Biochemist: Our target is a glycosyltransferase family 9 protein from Helicobacter, possibly just one domain of it. The binder is a 68-residue minibinder: three helices and a loop-like tail.
Target sequence: MRTIGFLHTYQVGDNIMTFPALYALKKIYDCRVVVFGNALMCEMLRYCEFVDERVDIGYLSEDSIPTIDSYHCDVIILTNSRRAFIKNLQATNAKLIITPIKLFALFAMRVRTPSLYLLYAYRNLPEWQRHLLLVRCVDSKKYDEKKLSLDFTQAKIRTAKEHREFARACMRDVDMSRAASCGGGGL
Starting binder: MSKKEKKELRKFIKGYFKILIEYAPSPEDKELLKKVKKVSEKKKFSNKQVIKVVNYLIDQGDVEFKEN

Modelled complex:
Amino acid sequence: MRTIGFLHTYQVGDNIMTFPALYALKKIYDCRVVVFGNALMCEMLRYCEFVDERVDIGYLSEDSIPTIDSYHCDVIILTNSRRAFIKNLQATNAKLIITPIKLFALFAMRVRTPSLYLLYAYRNLPEWQRHLLLVRCVDSKKYDEKKLSLDFTQAKIRTAKEHREFARACMRDVDMSRAASCGGGGL
Amino acid sequence: MSKKEKKELRKFIKGYFKILIEYAPSPEDKELLKKVKKVSEKKKFSNKQVIKVVNYLIDQGDVEFKEN
């Protein structure tokens, strides 16, 4: 069973856009999925069934390497192509590094990108679909065989009882606010 | 909470809900997410509290990823 690392460390509001890719990794490759992110990313994924480990490395640096190495990833997917990040991952024990399309990444040792002929199309895709192209790089044949059977509406995360109780209290406040509104509905 | 922390909190809530509302499957879900955003701001929810509510809504299907 392969261990696949997924590294997404620098954005907060777009972390939700990683969920379809993480779901696809688990469903297609039957692998151990390890996410390297910040504290907020780890909290978002706390009860996610298609992530096996959530690792808070903060911002990727040379200091992150021993922690990343301790998970023995066969593949690490990096959601951006900053040269410094690629160089740091090349210093890890990962056998393969997958990054978005960038010129220097095409010539980097142990680095794989989506096909260069997709460059224009890649830049016009929604972010969650760009992440799926990185997932495809792990094994394009297996991805193409299985991707059509996936239902991305199932790319969900579960919640704990205590979290659901908090959420339901919030929803009651939403309903009470709506009921008390005299301005003709919701927003 | 410091002025910088309050600014970063508002930036998180604004950016996060913008994406969530974009991926809401119905107009009713969009309205729900807008109201949840307002309650979160009024009650000054922490990032972890916002995540709890949003993860519940995602689990309920109020946010959906569709191709095309």
């Amino acid at each position: 069973m392969r261990t696949i690392g997924f590294l997404h460390t620098y954005q907060v509001g777009d972390n939700i856009m990683t969920f379809p890719a993480l779901y696809a990794l688990k469903k297609i490759y039957d692998c151990r999925v390890v996410v390297f992110g910040n504290a907020l990313m780890c909290e978002m994924l706390r009860y996610c069934e298609f992530v096996d480990e959530r690792v808070d490395i903060g911002y990727l640096s040379e200091d992150s390497i021993p922690t990343i190495d301790s998970y023995h990833c066969d593949v690490i997917i990096l959601t951006n192509s900053r040269r410094a990040f690629i160089k740091n991952l090349q210093a890890t024990n990962a056998k393969l590094i997958i990054t978005p399309i960038k010129l220097f990444a095409l010539f980097a040792m142990r680095v794989r990108t989506p096909s260069l002929y997709l460059l224009y199309a890649y830049r016009n895709l929604p972010e969650w679909q760009r992440h799926l192209l990185l997932v495809r790089c792990v094994d394009s044949k297996k991805y193409d065989e299985k991707k059509l059977s996936l239902d991305f509406t199932q790319a969900k995360i579960r919640t704990a009882k205590e979290h659901r109780e908090f959420a339901r209290a919030c929803m009651r406040d939403v309903d009470m606010s709506r009921a008390a509104s005299c301005g003709g509905g919701g927003l | 909470m410091s002025k910088k922390e309050k600014k970063e909190l508002r930036k998180f809530i604004k950016g996060y809900f913008k994406i969530l509302i974009e991926y809401a499957p119905s107009p009713e879900d969009k309205e729900l997410l807008k109201k949840v955003k307002k309650v979160s701001e009024k009650k000054k929810f922490s990032n972890k509290q916002v995540i709890k509510v949003v993860n519940y809504l995602i689990d309920q299907g109020d946010v959906e990823f569709k191709e095309n």
Which part of the target matters here?

Structural biologist: A surface running from Val12 to Pro20, on past Asn38, Leu40 and Met44, to Trp128 and Lys147, and then along Phe152 to Arg178. It mixes greasy residues, such as Ile16 and Phe166, with charged ones, such as Arg158 and Arg164. Everything we say about structure and binding comes from computation, not from experiment. The starting binder has no reliably modelled placement on this surface, so its contacts are unknown.

Biochemist: Take L20F/F45I/I51M: Leu20 in helix 1, Phe45 in the loop before helix 3, Ile51 in helix 3. With no known contacts to lose, which direction does the predicted affinity for the target move?

Structural biologist: Downward, so the starting binder stays the incumbent. The variant has no dependable pose either. F45I removes an aromatic ring, which may contribute, but the three mutations can't be separated.

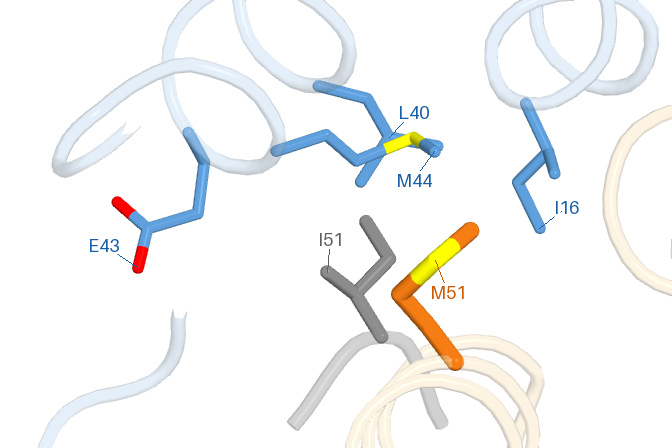
Close-up of I51M near target residues Ile16, Leu40, Glu43 and Met44, with the old side chain gray, the new one orange and the target blue. Throughout, dashed lines are the polar contacts of just the one model drawn; the discussion ignores those that don't recur across predictions.

Biochemist: Next is V39I/K43I/E67D, with two positions in helix 2 and one in the tail. The old contacts are again unknown. In the computational model, does it tighten or loosen the complex?

Structural biologist: It loosens the complex, and the incumbent stands. There is still no trustworthy placement. K43I swaps a positive charge for a greasy side chain, a plausible cost, though not an isolated one.

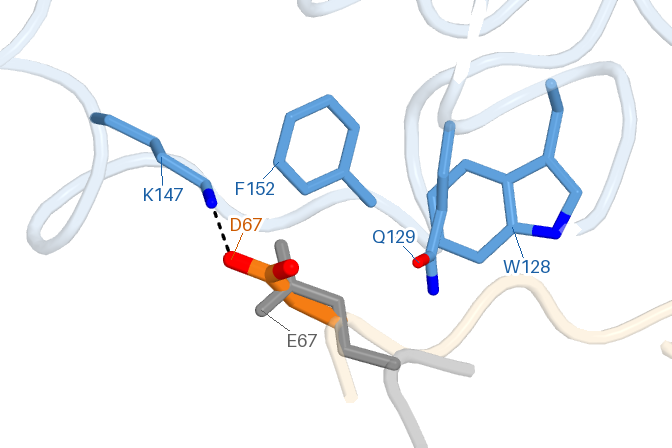
Close-up of E67D with target residues Trp128, Gln129, Lys147 and Phe152.

Biochemist: Now K35I/F45T/Q49I/D59R. Lys35 is in helix 2, Phe45 in the loop, Gln49 and Asp59 in helix 3, all without established contacts. Is this variant predicted to be the better binder?

Structural biologist: No, predicted worse, and it is set aside. The pose remains unresolved. D59R reverses a charge on a binder facing a target with several arginines, so repulsion is one possible reason among four mutations.

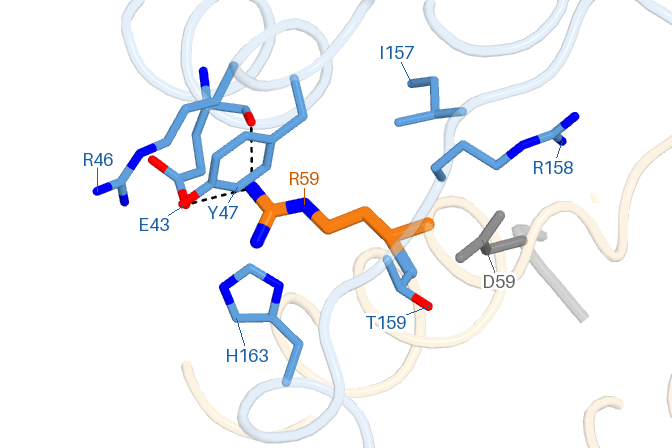
Close-up of D59R with target residues Glu43, Arg46, Tyr47, Ile157, Arg158, Thr159 and His163.

Biochemist: Characterise the predicted effect of E31V/K35A/I51G/D59G. That is two helix 2 positions and two helix 3 positions, whose partners we can't yet name.

Structural biologist: Unfavourable: predicted binding suffers, and the incumbent is kept. No contacts can be assigned afterwards. Two new glycines in helix 3 probably make that helix more flexible, which could hurt before any contact is considered.

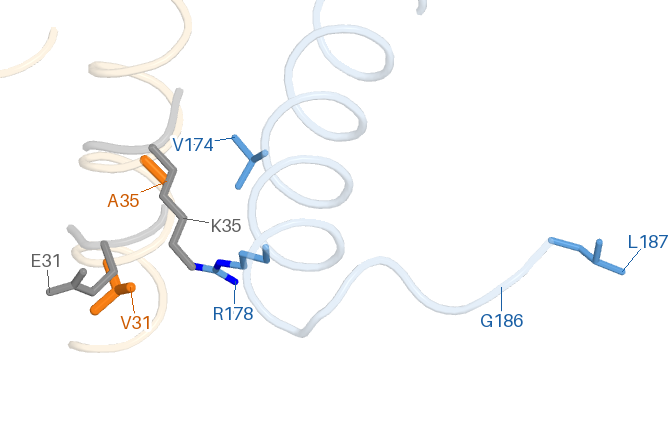
Close-up of K35A and E31V with target residues Val174, Arg178, Gly186 and Leu187.

Biochemist: Then F12R/K34Q/I51Q/V63D, spread over helices 1, 2 and 3 and the tail, again with no reliable starting contacts. Could you give me your best estimate: does it strengthen, weaken or preserve binding?

Structural biologist: Weakens, by this computed estimate, so nothing carries forward. The new side chains have no dependable contacts. I51Q and V63D both put polar groups where greasy ones were, which may disturb packing, but no single mutation can be blamed.

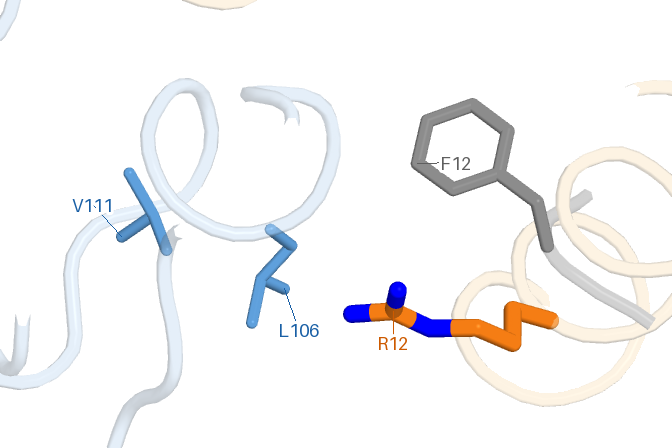
Close-up of F12R with target residues Leu106 and Val111, the old binder laid onto the new pose.

Biochemist: K35M/K43Y/K52N/D59M changes four charged residues, two in helix 2 and two in helix 3. Their old contacts are undefined. Which direction does predicted affinity move?

Structural biologist: Downward, and the incumbent holds. The model still offers no firm pose. All four mutations remove a charge, so lost electrostatic pairing is a fair guess, but only a guess.

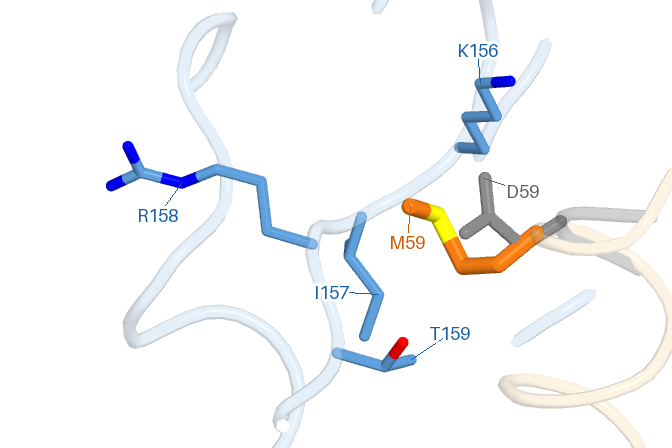
Close-up of D59M with target residues Lys156, Ile157, Arg158 and Thr159.

Biochemist: K34Y/Q49Y/E67D brings back E67D, now beside two new tyrosines in helices 2 and 3. The old contacts are no clearer. Does the modelled complex tighten or loosen?

Structural biologist: It loosens, and the variant is dropped. The pose is as uncertain as before. E67D has now been in two losing combinations. It keeps the charge but shortens the side chain, so reach may matter at 67.

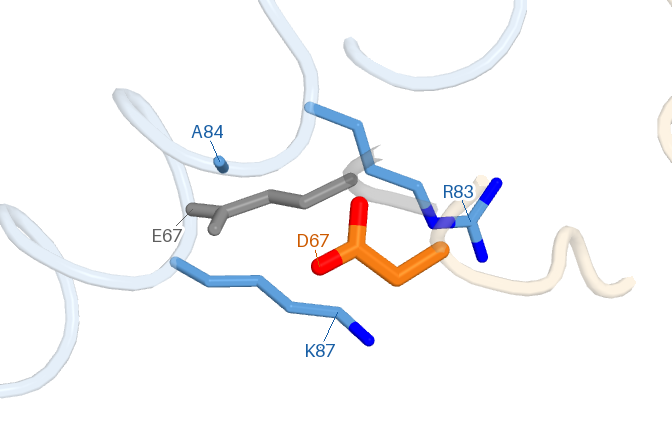
Close-up of E67D with target residues Arg83, Ala84 and Lys87, the old binder laid onto the new pose.

Biochemist: K38Q/E67K is a smaller package: one helix 2 position and the same tail position, contacts unknown. Is it predicted to be the better binder?

Structural biologist: No, predicted worse; the incumbent is unchanged. No placement can be trusted here either. E67K turns an acid into a base, which would spoil any pairing with a target lysine, though K38Q may share the blame.

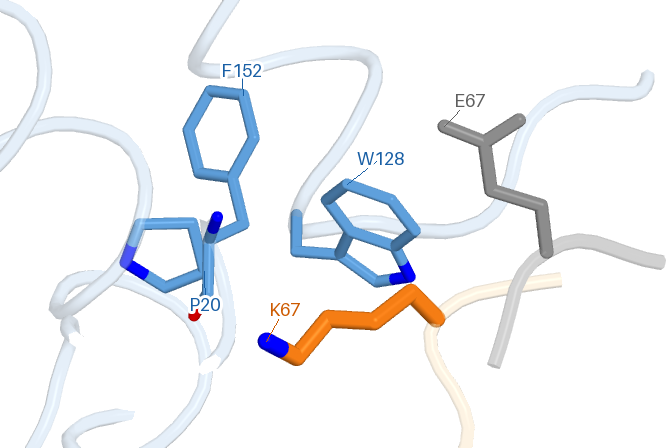
Close-up of E67K with target residues Pro20, Trp128 and Phe152, the old binder laid onto the new pose.

Biochemist: Characterise F12E/I19N/E28K/D62Y. Phe12 and Ile19 are in helix 1, Glu28 starts helix 2 and Asp62 begins the tail. None has an established contact.

Structural biologist: Favourable: predicted binding improves by a wide margin, and this becomes the incumbent. It also has a confident pose. Glu12 hydrogen-bonds with Asn15 and Asn38 and rests on Leu40. The Asn19 side chain hydrogen-bonds to the backbone of Gly13 and sits against Ile16 and Met17. Lys28 and Tyr62 make no lasting contact. Polar side chains probably suit this asparagine-rich corner, but the four arrived together.

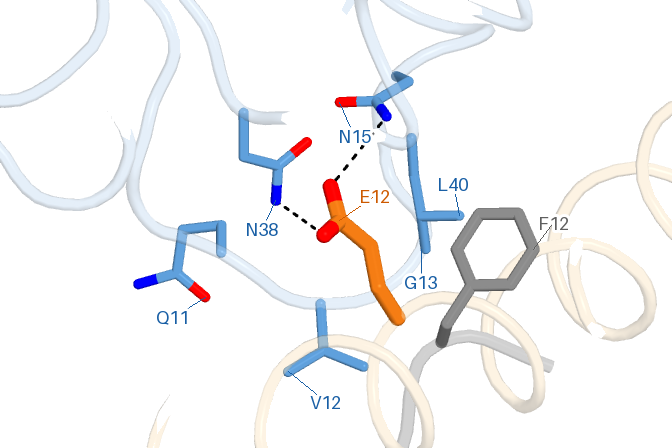
Close-up of F12E with target residues Gln11, Val12, Gly13, Asn15, Asn38 and Leu40, the old binder laid onto the new pose.

Biochemist: Now we can name old contacts. In F45H/I58P, Phe45 lies against Phe166 and Cys170, while Ile58, in helix 3, covers Ile16, Phe19 and Lys156. What is your best estimate for binding?

Structural biologist: Weakens, and severely, by this prediction, so the incumbent stays. The confident pose is gone, and so are assignable contacts. Proline is a poor fit inside a helix, so I58P is a likely culprit, though F45H also changed.

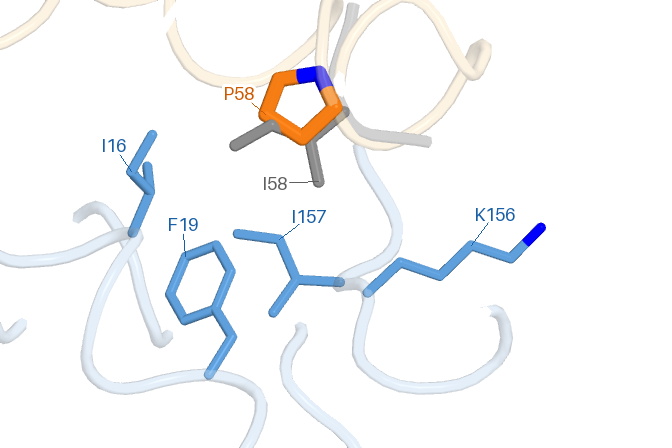
Close-up of I58P with target residues Ile16, Phe19, Lys156 and Ile157.

Biochemist: G15S/N55L/E67F touches helix 1, helix 3 and the tail. Gly15 only grazes Gly13. The Asn55 side chain hydrogen-bonds to the backbone of Met44 and packs on Met44 and Ile157. Glu67 covers Trp128 and forms a salt bridge with Lys147. Which direction does predicted affinity move?

Structural biologist: Downward, a long way; the incumbent survives. No reliable pose remains. Phenylalanine can't replace the charge that pairs with Lys147, which may explain part of the loss.

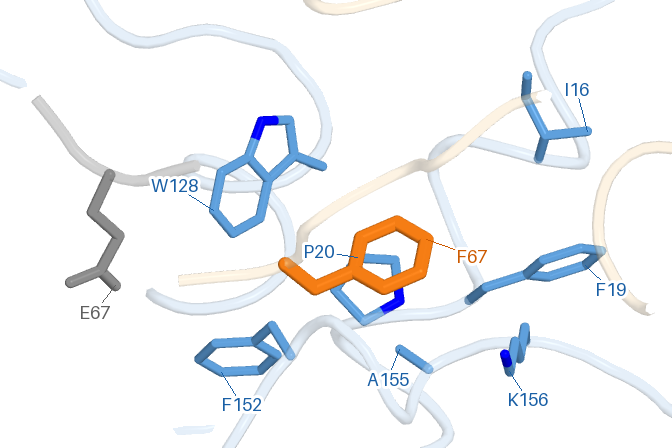
Close-up of E67F with target residues Ile16, Phe19, Pro20, Trp128, Phe152, Ala155 and Lys156, the variant laid onto the earlier design's pose.

Biochemist: L20M/N55M revisits position 55 with a different side chain. Leu20 packs on Ile16, and Asn55 has the contacts we just described. Does the model tighten or loosen?

Structural biologist: It tightens, a plain predicted gain, and both mutations carry forward. Met55 gives up the hydrogen bond but now reaches Glu43, Met44, Ile157 and His163. Met20 merely brushes Ile16. Broader greasy contact at 55 is the likely reason, though L20M came along with it, and some contacts elsewhere are lost, such as Leu32 on Met171.

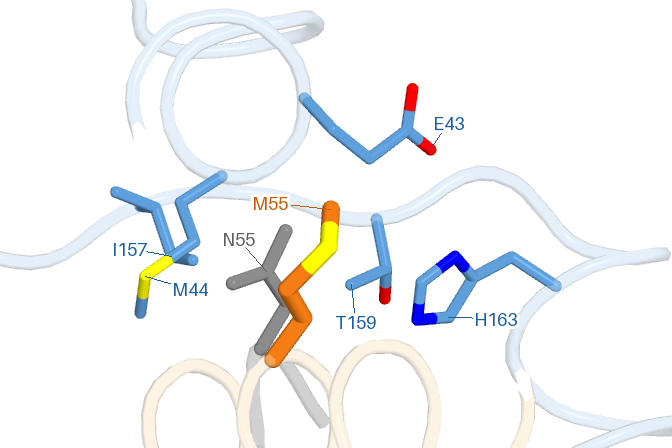
Close-up of N55M with target residues Glu43, Met44, Ile157, Thr159 and His163.

Biochemist: E12T/Q60D tests the newer Glu12, which hydrogen-bonds with Asn15 and Asn38 and packs on Gly13 and Leu40. Gln60, late in helix 3, just reaches Arg164. Is the variant predicted to be the better binder?

Structural biologist: No, predicted comparable, so the incumbent keeps Glu12 and Gln60. Thr12 retains only Gly13, and Asp60 has no steady partner. Elsewhere, Asp59 gains a salt bridge with Arg158, which may offset the losses.

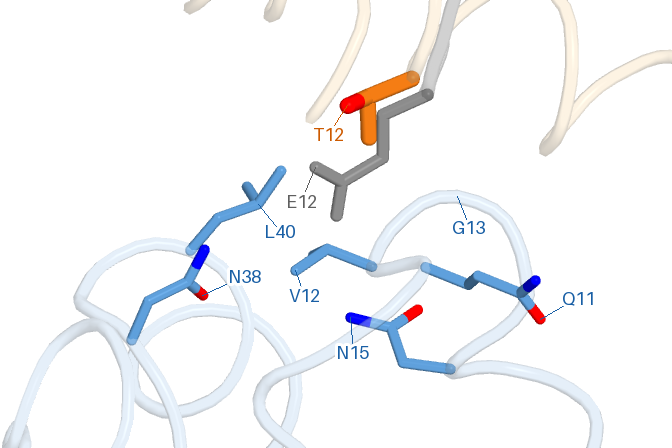
Close-up of E12T with target residues Gln11, Val12, Gly13, Asn15, Asn38 and Leu40.

Biochemist: Characterise D29F/Y56F/V63I/F65V. Asp29, in helix 2, forms a salt bridge with Arg178. Tyr56, in helix 3, packs on Arg164, Ala167, Arg168 and Met171. In the tail, Val63 skims Ile16, and Phe65 covers Ile16, Met17, Pro20 and Trp128.

Structural biologist: Unfavourable: predicted binding suffers badly, and the incumbent remains. The confident pose disappears. D29F removes the charge facing Arg178 and F65V shrinks a large aromatic contact; either could matter, and the set doesn't say which.

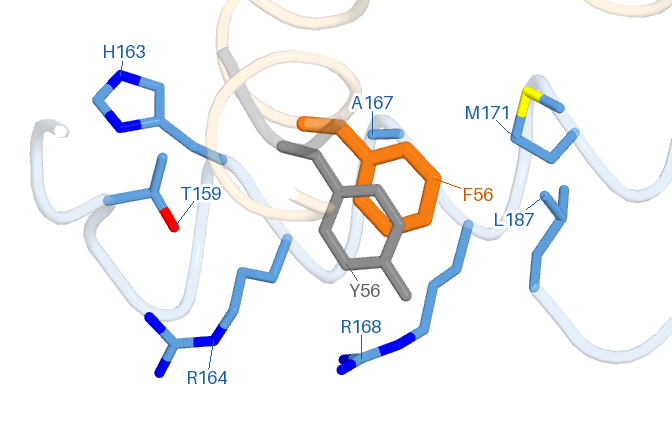
Close-up of Y56F with target residues Thr159, His163, Arg164, Ala167, Arg168, Met171 and Leu187.

Biochemist: Y16L/V36I/D59E is next. Tyr16, in helix 1, packs on Gly13, Asn15, Ile16 and Met44 and hydrogen-bonds with Asn15. Val36, in helix 2, packs on Met171. Asp59 packs on Arg158 and Thr159, and its side chain hydrogen-bonds to Thr159, backbone included. Your best estimate?

Structural biologist: Strengthens, plainly, by this computed estimate, and all three mutations join the incumbent. Glu59 keeps those contacts and adds a salt bridge with Arg164, while its backbone hydrogen-bonds to Lys156. Leu16 keeps only Met44, and Ile36 lightly touches Met171 and Val174. The longer acid reaching a second arginine is the likeliest gain, but it isn't isolated.

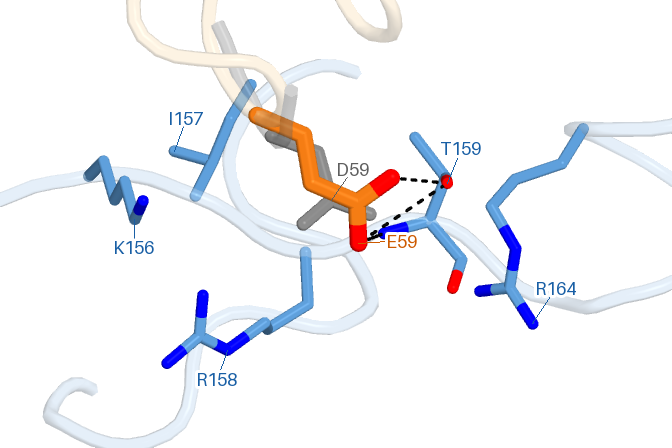
Close-up of D59E with target residues Lys156, Ile157, Arg158, Thr159 and Arg164.

Biochemist: So which design finishes on top?

Structural biologist: That one, predicted far better than the starting binder and confidently placed. It carries F12E/Y16L/I19N/L20M/E28K/V36I/N55M/D59E/D62Y.
Final binder: MSKKEKKELRKEIKGLFKNMIEYAPSPKDKELLKKIKKVSEKKKFSNKQVIKVVMYLIEQGYVEFKEN

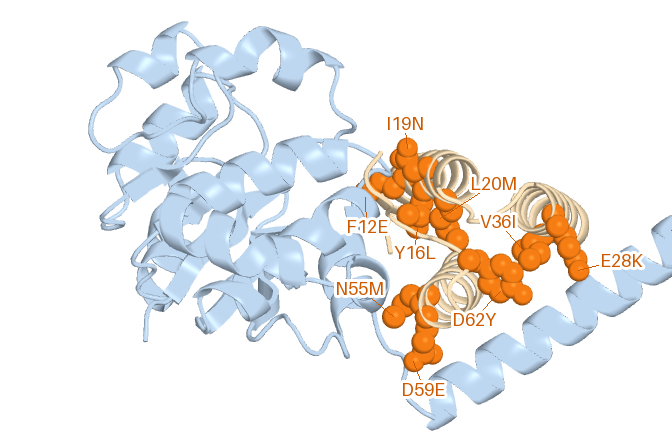
The whole final complex, with the target pale blue, the binder pale orange and the side chains that differ from the start shown as orange spheres.

Biochemist: What does this target want from a binder?

Structural biologist: The predictions favor four things. First, a polar helix 1 edge: Asn19 for the Gly13 backbone and Glu12 near Asn38, although threonine at 12 comes out about even in its pair. Second, a greasy middle: Met55 over Met44 and Ile157, Ile58 on Phe19 and Ile157, and Ile51 on Leu40. Third, acids of the right length: Glu59 for Arg164 and Glu67 for Lys147. Fourth, aromatics: Phe45 by Cys170 and Val174, Tyr56 by Arg164 and Met171, and Phe65 by Trp128.

Biochemist: And what should we avoid?

Structural biologist: Proline at 58, and losing the acid at 59: arginine, glycine and methionine all sit in losing sets there. At 67, aspartate, lysine and phenylalanine do too. So do isoleucine, threonine and histidine at 45, and methionine, glycine and glutamine at 51. Keep Lys43 as well, since its side chain hydrogen-bonds to the backbone of Asp173 and both replacements lose. Nearly all of this comes from combined mutations, so treat each as a lead to test singly.